# Design review: a helical minibinder against small nuclear ribonucleoprotein G

## The starting design and its site

The starting design was a 90-residue minibinder that laid its second and third helices across strands and adjoining loops of small nuclear ribonucleoprotein G from Komagataella phaffii.

Target sequence: MVISTPELKKYLHHRISVKINAGRQIEGLLTGYDVFLNLTLDDCVQVNPSNRAEDTPVGSCVLRGNSVISIEALEAL

Starting design: SPNLSPAERARDAEIEAELNRRAAEYRALLERIKGAKKKEAIKLSIEGVRRLNEATELIEEMKSEELMRYYMDRFKGLSDEAFAALQAAQ

A model of the two together, with the target as the first chain:
Amino acid sequence: MVISTPELKKYLHHRISVKINAGRQIEGLLTGYDVFLNLTLDDCVQVNPSNRAEDTPVGSCVLRGNSVISIEALEAL
Amino acid sequence: SPNLSPAERARDAEIEAELNRRAAEYRALLERIKGAKKKEAIKLSIEGVRRLNEATELIEEMKSEELMRYYMDRFKGLSDEAFAALQAAQ
């Protein structure tokens, strides 16, 4: 799924799940973004899809836009 | 851009001056990212995303499509450099 900058505005300040390259998935609170779809997130965890009990907290993250495959909300927008 | 009014050209020139100032400030931030340990580099990179967003809002106000493309490419390059610096941070 490709998301444009106006679409990201609705996700701001909500927890989201972001799939990135190499099968990695980060969940966190979206705190900022730019036109290149670079994302800033707080209170992040790196998801372990084989065992969610092994998700690891990773703090604040900056995700490069060209690494983002998809975004979905984890709460009602 | 050949069909811009004098007012539109003047506004674009004001935006261009501001964007050049912001690009210089972003390069200074980039140098700080290069010298920072990982946690500080992340904090600085978060600020970088905020500054980039503000710059692109100004770029989107420009009436000259040629200038708009030029500045978008310039700030894209700066963003790429900043991410390389963040990846290299310990």

From binder helix 2, Ile42 rested on target Ser60, Ile46 on Thr40, and Val49 on Tyr33, Asp34 and Thr40. Further along, Leu52 met target Asp34 and Phe36, Asn53 met Asp34, and Thr56 met Val35. From helix 3, Lys76 lay against target Phe36, Ser79 hydrogen-bonded to Asn38, Asp80 formed a salt bridge with Arg64, and Phe83 covered Asn38, Val62, Leu63 and Arg64.

All structures and effects on binding described here came from computation, not experiment. Each variant was made by mutating the incumbent, the best binder design up to that point, and was judged against it.

## The edges of the strand patch

Leu86Val shortened a helix 3 residue that grazed target Val62. The modelled interface deteriorated sharply, and the variant was dropped. Val86 had no stable target contact, and binder Asn53 lost its packing on target Asp34. Valine suits helices less well than leucine and may have shifted the binder, but the small local contact hardly explained so large a loss.

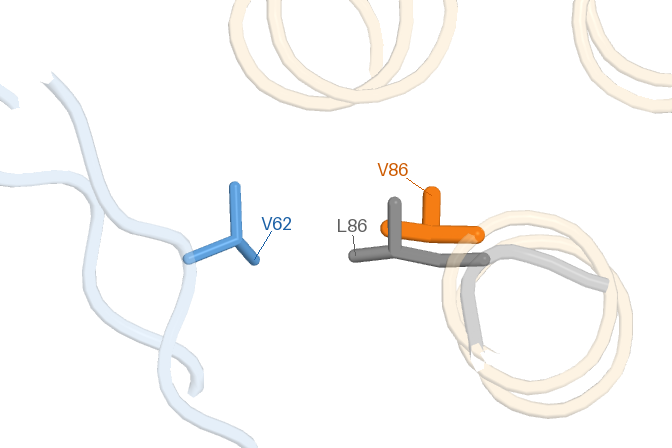
Leu86Val is shown near target Val62, with the old side chain gray, the new one orange and the target blue. Only one of the repeated predictions is pictured each time, with dashes for its possible hydrogen bonds; a bond that most other predictions lack is treated as absent in the text.

Arg27Lys, Ile46Lys and Lys76Thr came together. Arg27 made no steady target contact, whereas Ile46 touched target Thr40 and Lys76 touched Phe36. The combination was expected to reduce affinity greatly and was discarded. Both packing contacts survived, and Lys46 added a salt bridge to target Asp42. A charge at a packing position or a branched residue in helix 3 may have been costly, but no mutation was isolated.

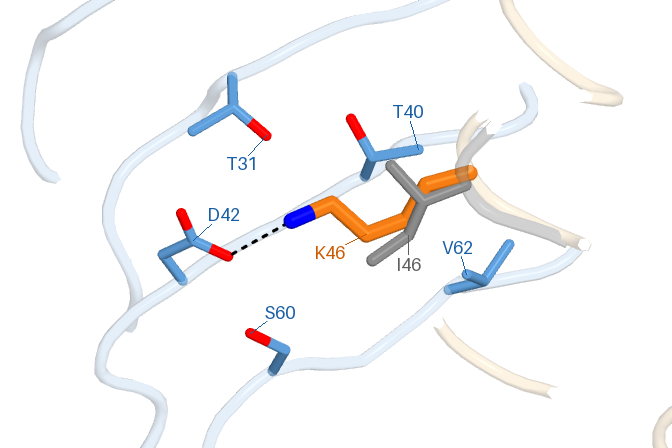
Ile46Lys is shown with target Thr31, Thr40, Asp42, Ser60 and Val62.

## The scaffold and the contact with target Asp34

Ala23Ile in helix 1, with Arg69Gln and Arg74Gln in helix 3, replaced residues that had no lasting target contact. The modelled interface improved, and this variant became the incumbent. The new residues also stayed off the target, although binder Ser79 gained packing on target Phe36. The benefit was probably indirect, through helix packing or reduced positive charge, and could not be assigned to one mutation.

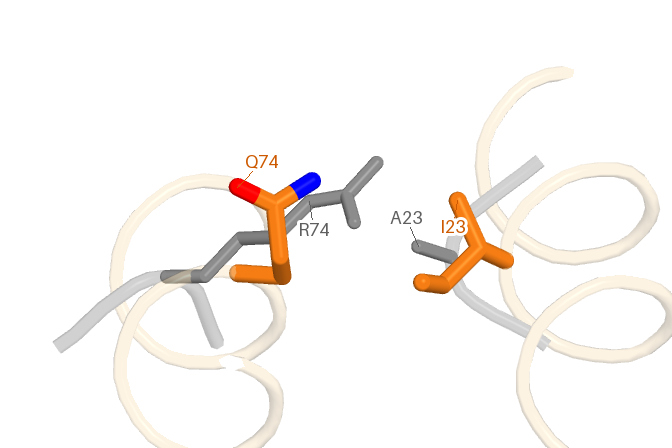
Ala23Ile and Arg74Gln are shown, with no target residue close enough to draw.

Asn53Ala removed an amide that by now only brushed target Tyr33 and Asp34. It was expected to enhance affinity and was carried forward. Ala53 packed against Asp34, suggesting that a small, helix-favoring residue fitted better than a polar group that is costly to strip of water.

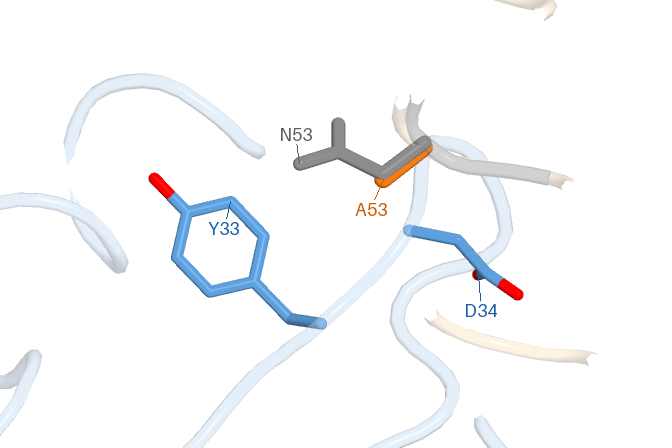
Asn53Ala is shown beside target Tyr33 and Asp34.

## The surface around the interface

Gln90Pro altered the binder's C-terminal residue, which had no steady partner on the target. Predicted affinity was essentially unchanged, and the incumbent stayed. Pro90 found no partner either, and at the chain end its constrained backbone presumably had little to disrupt.

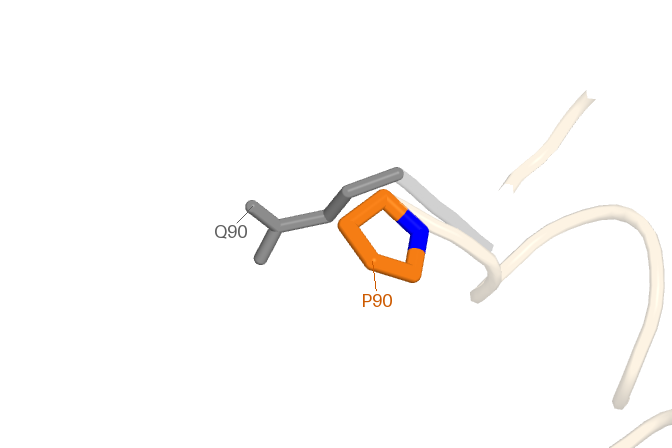
Gln90Pro is shown with no target residue nearby.

Glu25Asp shortened an acidic helix 1 residue outside the contact surface. The modelled interface held level, so Glu25 remained. Asp25 preserved the charge and likewise did not engage the target.

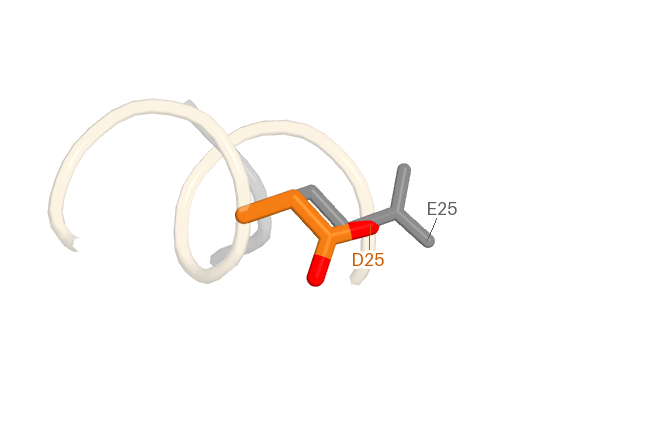
Glu25Asp is shown with the target out of view.

Lys34Arg exchanged basic residues at another helix 1 position without a stable target contact. No real change in affinity was predicted, and the mutation was not kept. Arginine's extra hydrogen-bond donors found nothing on the target.

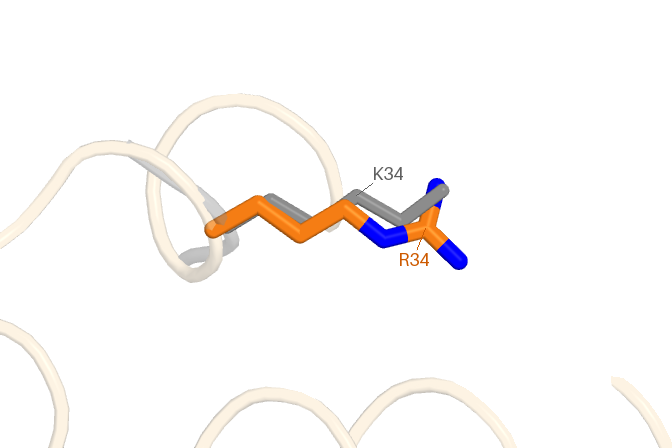
Lys34Arg is shown without neighboring target residues.

Lys63Arg made the same exchange at a binder loop position, also clear of the target. The modelled interface neither improved nor deteriorated, leaving the incumbent in place. Arg63 kept the charge and added no contact.

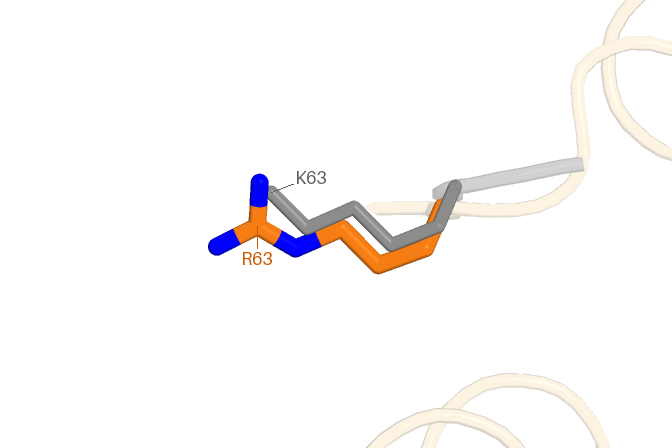
Lys63Arg is shown, with no target residue within drawing range.

## The target's Val35–Phe36 loop and neighboring strands

Met72Ser trimmed a helix 3 side chain that lightly touched target Val35 and Phe36. The variant was expected to reduce affinity and was set aside. Ser72 only skimmed Phe36, so methionine's nonpolar reach probably helped cover this hydrophobic loop.

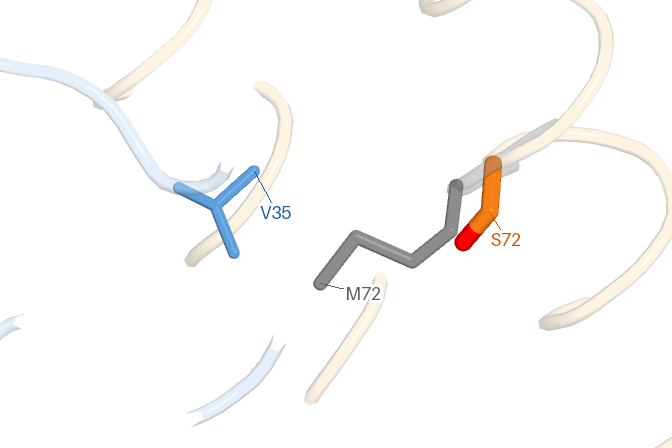
Met72Ser is shown near target Val35.

Ile46Met changed a residue that now packed against both Thr40 and Val62 of the target. Predicted affinity stayed about the same, and Ile46 was retained. Met46 kept both contacts and also reached target Ser60, suggesting room for another hydrophobic shape but no reward for extra length.

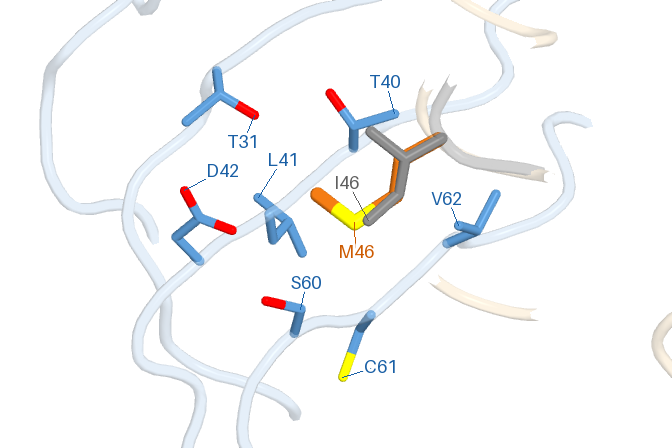
Ile46Met is shown among target residues including Thr40, Ser60 and Val62.

Ser79Gln enlarged the residue that touched target Phe36 and hydrogen-bonded to Asn38. The modelled interface deteriorated, so serine stayed. Gln79 made the same kinds of contact with the same partners, leaving the loss unexplained, though the longer chain may have been harder to accommodate.

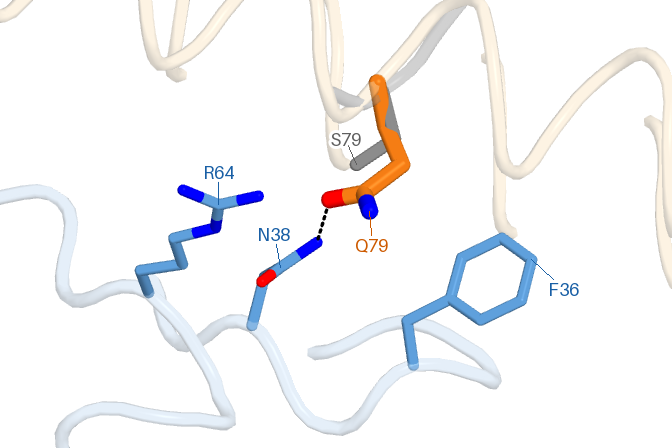
Ser79Gln is shown with target Phe36, Asn38 and Arg64.

## The patch around target Arg64

Phe83Lys replaced the ring lying across target Asn38, Val62, Leu63 and Arg64. A large reduction in affinity was predicted, and the variant was rejected. Lys83 packed only on Arg64 and hydrogen-bonded to target Asn66, while binder Leu86 replaced Ile46 against Val62. A positive charge beside arginine, on a partly nonpolar patch, was the likely liability.

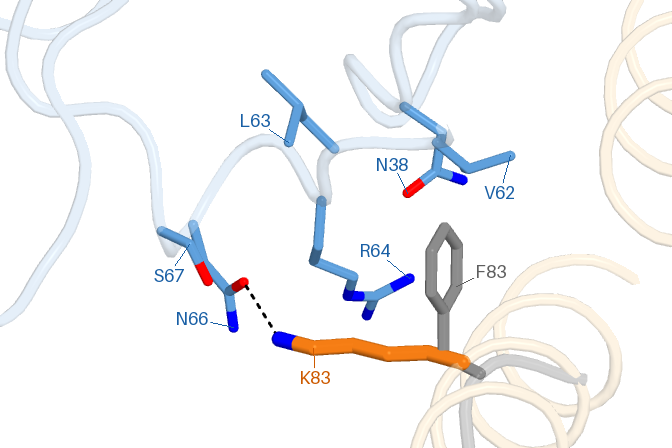
Phe83Lys is shown with target Asn38, Val62, Leu63, Arg64, Asn66 and Ser67.

Phe83Leu put an aliphatic side chain in place of the same ring. The modelled interface was about as good as before, and the incumbent kept Phe83. Leu83 packed on target Arg64 and made a backbone hydrogen bond to it. Arg64 lost its salt bridge with binder Asp80 but gained a hydrogen bond from Gln87, and binder Leu86 again took over target Val62 from Ile46. These rearrangements apparently compensated for the ring when its replacement was hydrophobic.

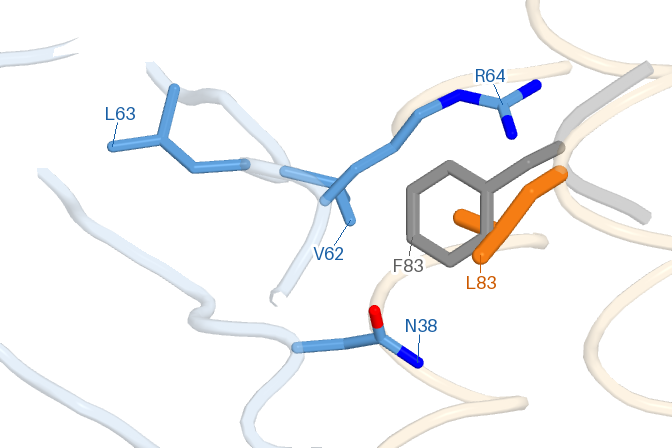
Phe83Leu is shown against target Asn38, Val62, Leu63 and Arg64.

Asp80Pro replaced the salt-bridge partner of target Arg64. The modelled interface deteriorated severely, and Asp80 was retained. Pro80 made only glancing contact with Arg64. Proline both removes the charge and interrupts a helix's backbone hydrogen bonding, and either could have contributed.

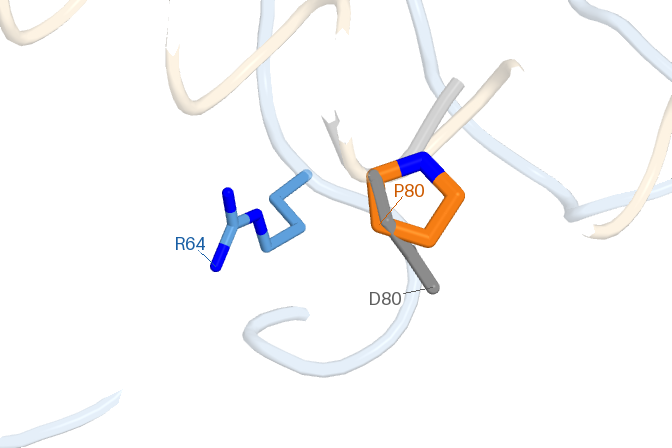
Asp80Pro is shown beside target Arg64.

## Helix 2 and its helix 3 neighbors

Val49Ala reduced the side chain seated on target Tyr33, Asp34 and Thr40. It was expected to reduce affinity greatly and was not adopted. The binder could not be placed reliably, so its new contacts were unknown. Valine's two methyl groups probably filled space needed to seat helix 2.

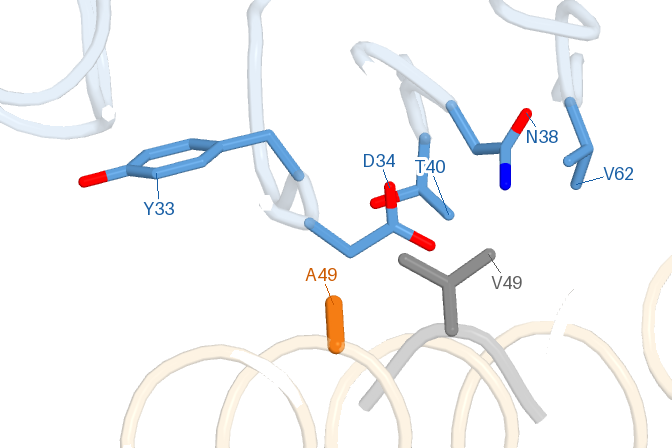
Val49Ala is shown with target Tyr33, Asp34, Asn38, Thr40 and Val62.

Thr56Ile, Ser79Tyr and Phe83Leu together altered the residues facing target Val35, Phe36 with Asn38, and the Arg64 patch, respectively. The modelled interface deteriorated markedly, and the incumbent stood. No dependable binding arrangement emerged. Since Phe83Leu alone had been tolerated, added bulk at position 56 or 79 was a plausible cause, although a combined effect could not be excluded.

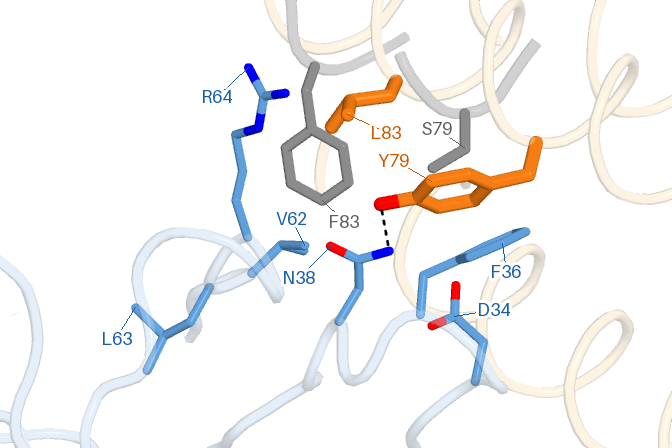
Phe83Leu and Ser79Tyr are shown with target residues including Phe36, Asn38, Val62 and Arg64.

Thr56Gly removed the side chain resting on target Val35. The mutation was expected to enhance affinity, and the variant became the incumbent. Gly56 scarcely reached Val35, while binder Phe75 gained packing on target Phe36 and binder Ile46 lost target Val62. Although glycine usually destabilizes helices, the freed space may have let the binder settle differently around the loop.

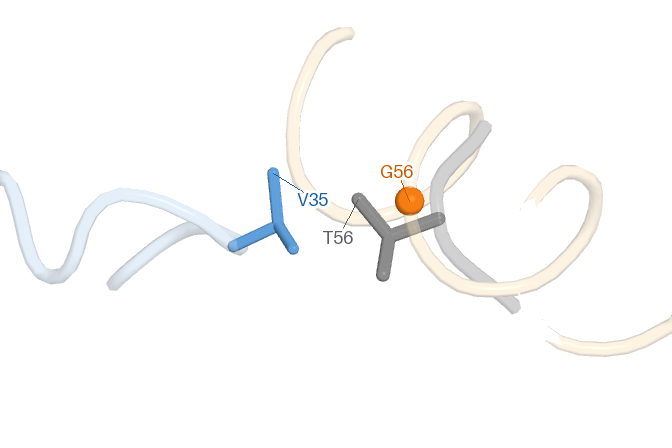
Thr56Gly is shown next to target Val35.

Ile46Val, Glu60Asp and Lys76Arg were combined. Ile46 had rested on target Thr40, Glu60 had grazed Val35, and Lys76 had lain on Phe36, close to the like charge of target Arg64. Predicted affinity barely moved, and none was carried forward. Val46 and Arg76 preserved the packing, Arg76 avoided the close approach to Arg64, and Asp60 had no steady contact. These conservative changes may have been individually neutral or offset one another.

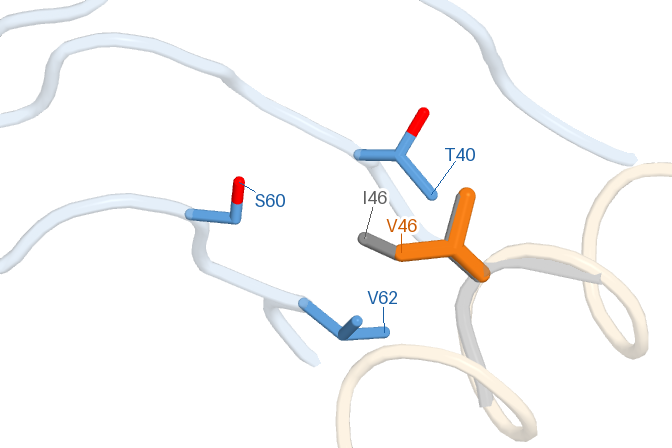
Ile46Val is shown with target Thr40, Ser60 and Val62.

## The whole interface

The best design was the Thr56Gly variant, which also carried Ala23Ile, Asn53Ala, Arg69Gln and Arg74Gln. Together these mutations were expected to enhance affinity greatly over the start, and the interface was predicted with confidence.

Final design: SPNLSPAERARDAEIEAELNRRIAEYRALLERIKGAKKKEAIKLSIEGVRRLAEAGELIEEMKSEELMQYYMDQFKGLSDEAFAALQAAQ

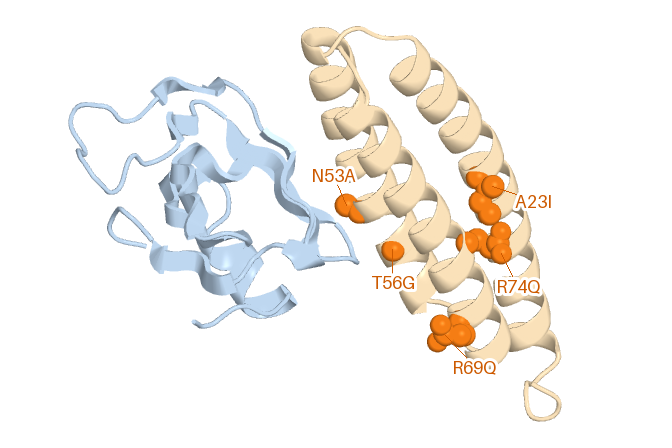
The final complex is shown with the target pale blue, the binder pale orange and the side chains that differ from the start as orange spheres.

The predictions favored hydrophobic residues over the target's strands: valine at binder position 49, isoleucine or a similar side chain at 46, and phenylalanine or leucine at 83, with Ile42 alongside on target Ser60. Binder Leu52, Met72, Phe75 and Lys76 enclosed the target's Val35–Phe36 loop. The favored polar contacts came from a compact Ser79 facing target Asn38 and an acidic Asp80 facing target Arg64, while small residues did best at binder positions 53 and 56.

The predictions disfavored shrinking binder Val49 or Met72, enlarging Ser79, and placing lysine at 83, proline at 80 or valine at 86. Lysine at 46 and threonine at 76 remained suspect only as part of a combination, and single conservative swaps away from the target brought no predicted gain.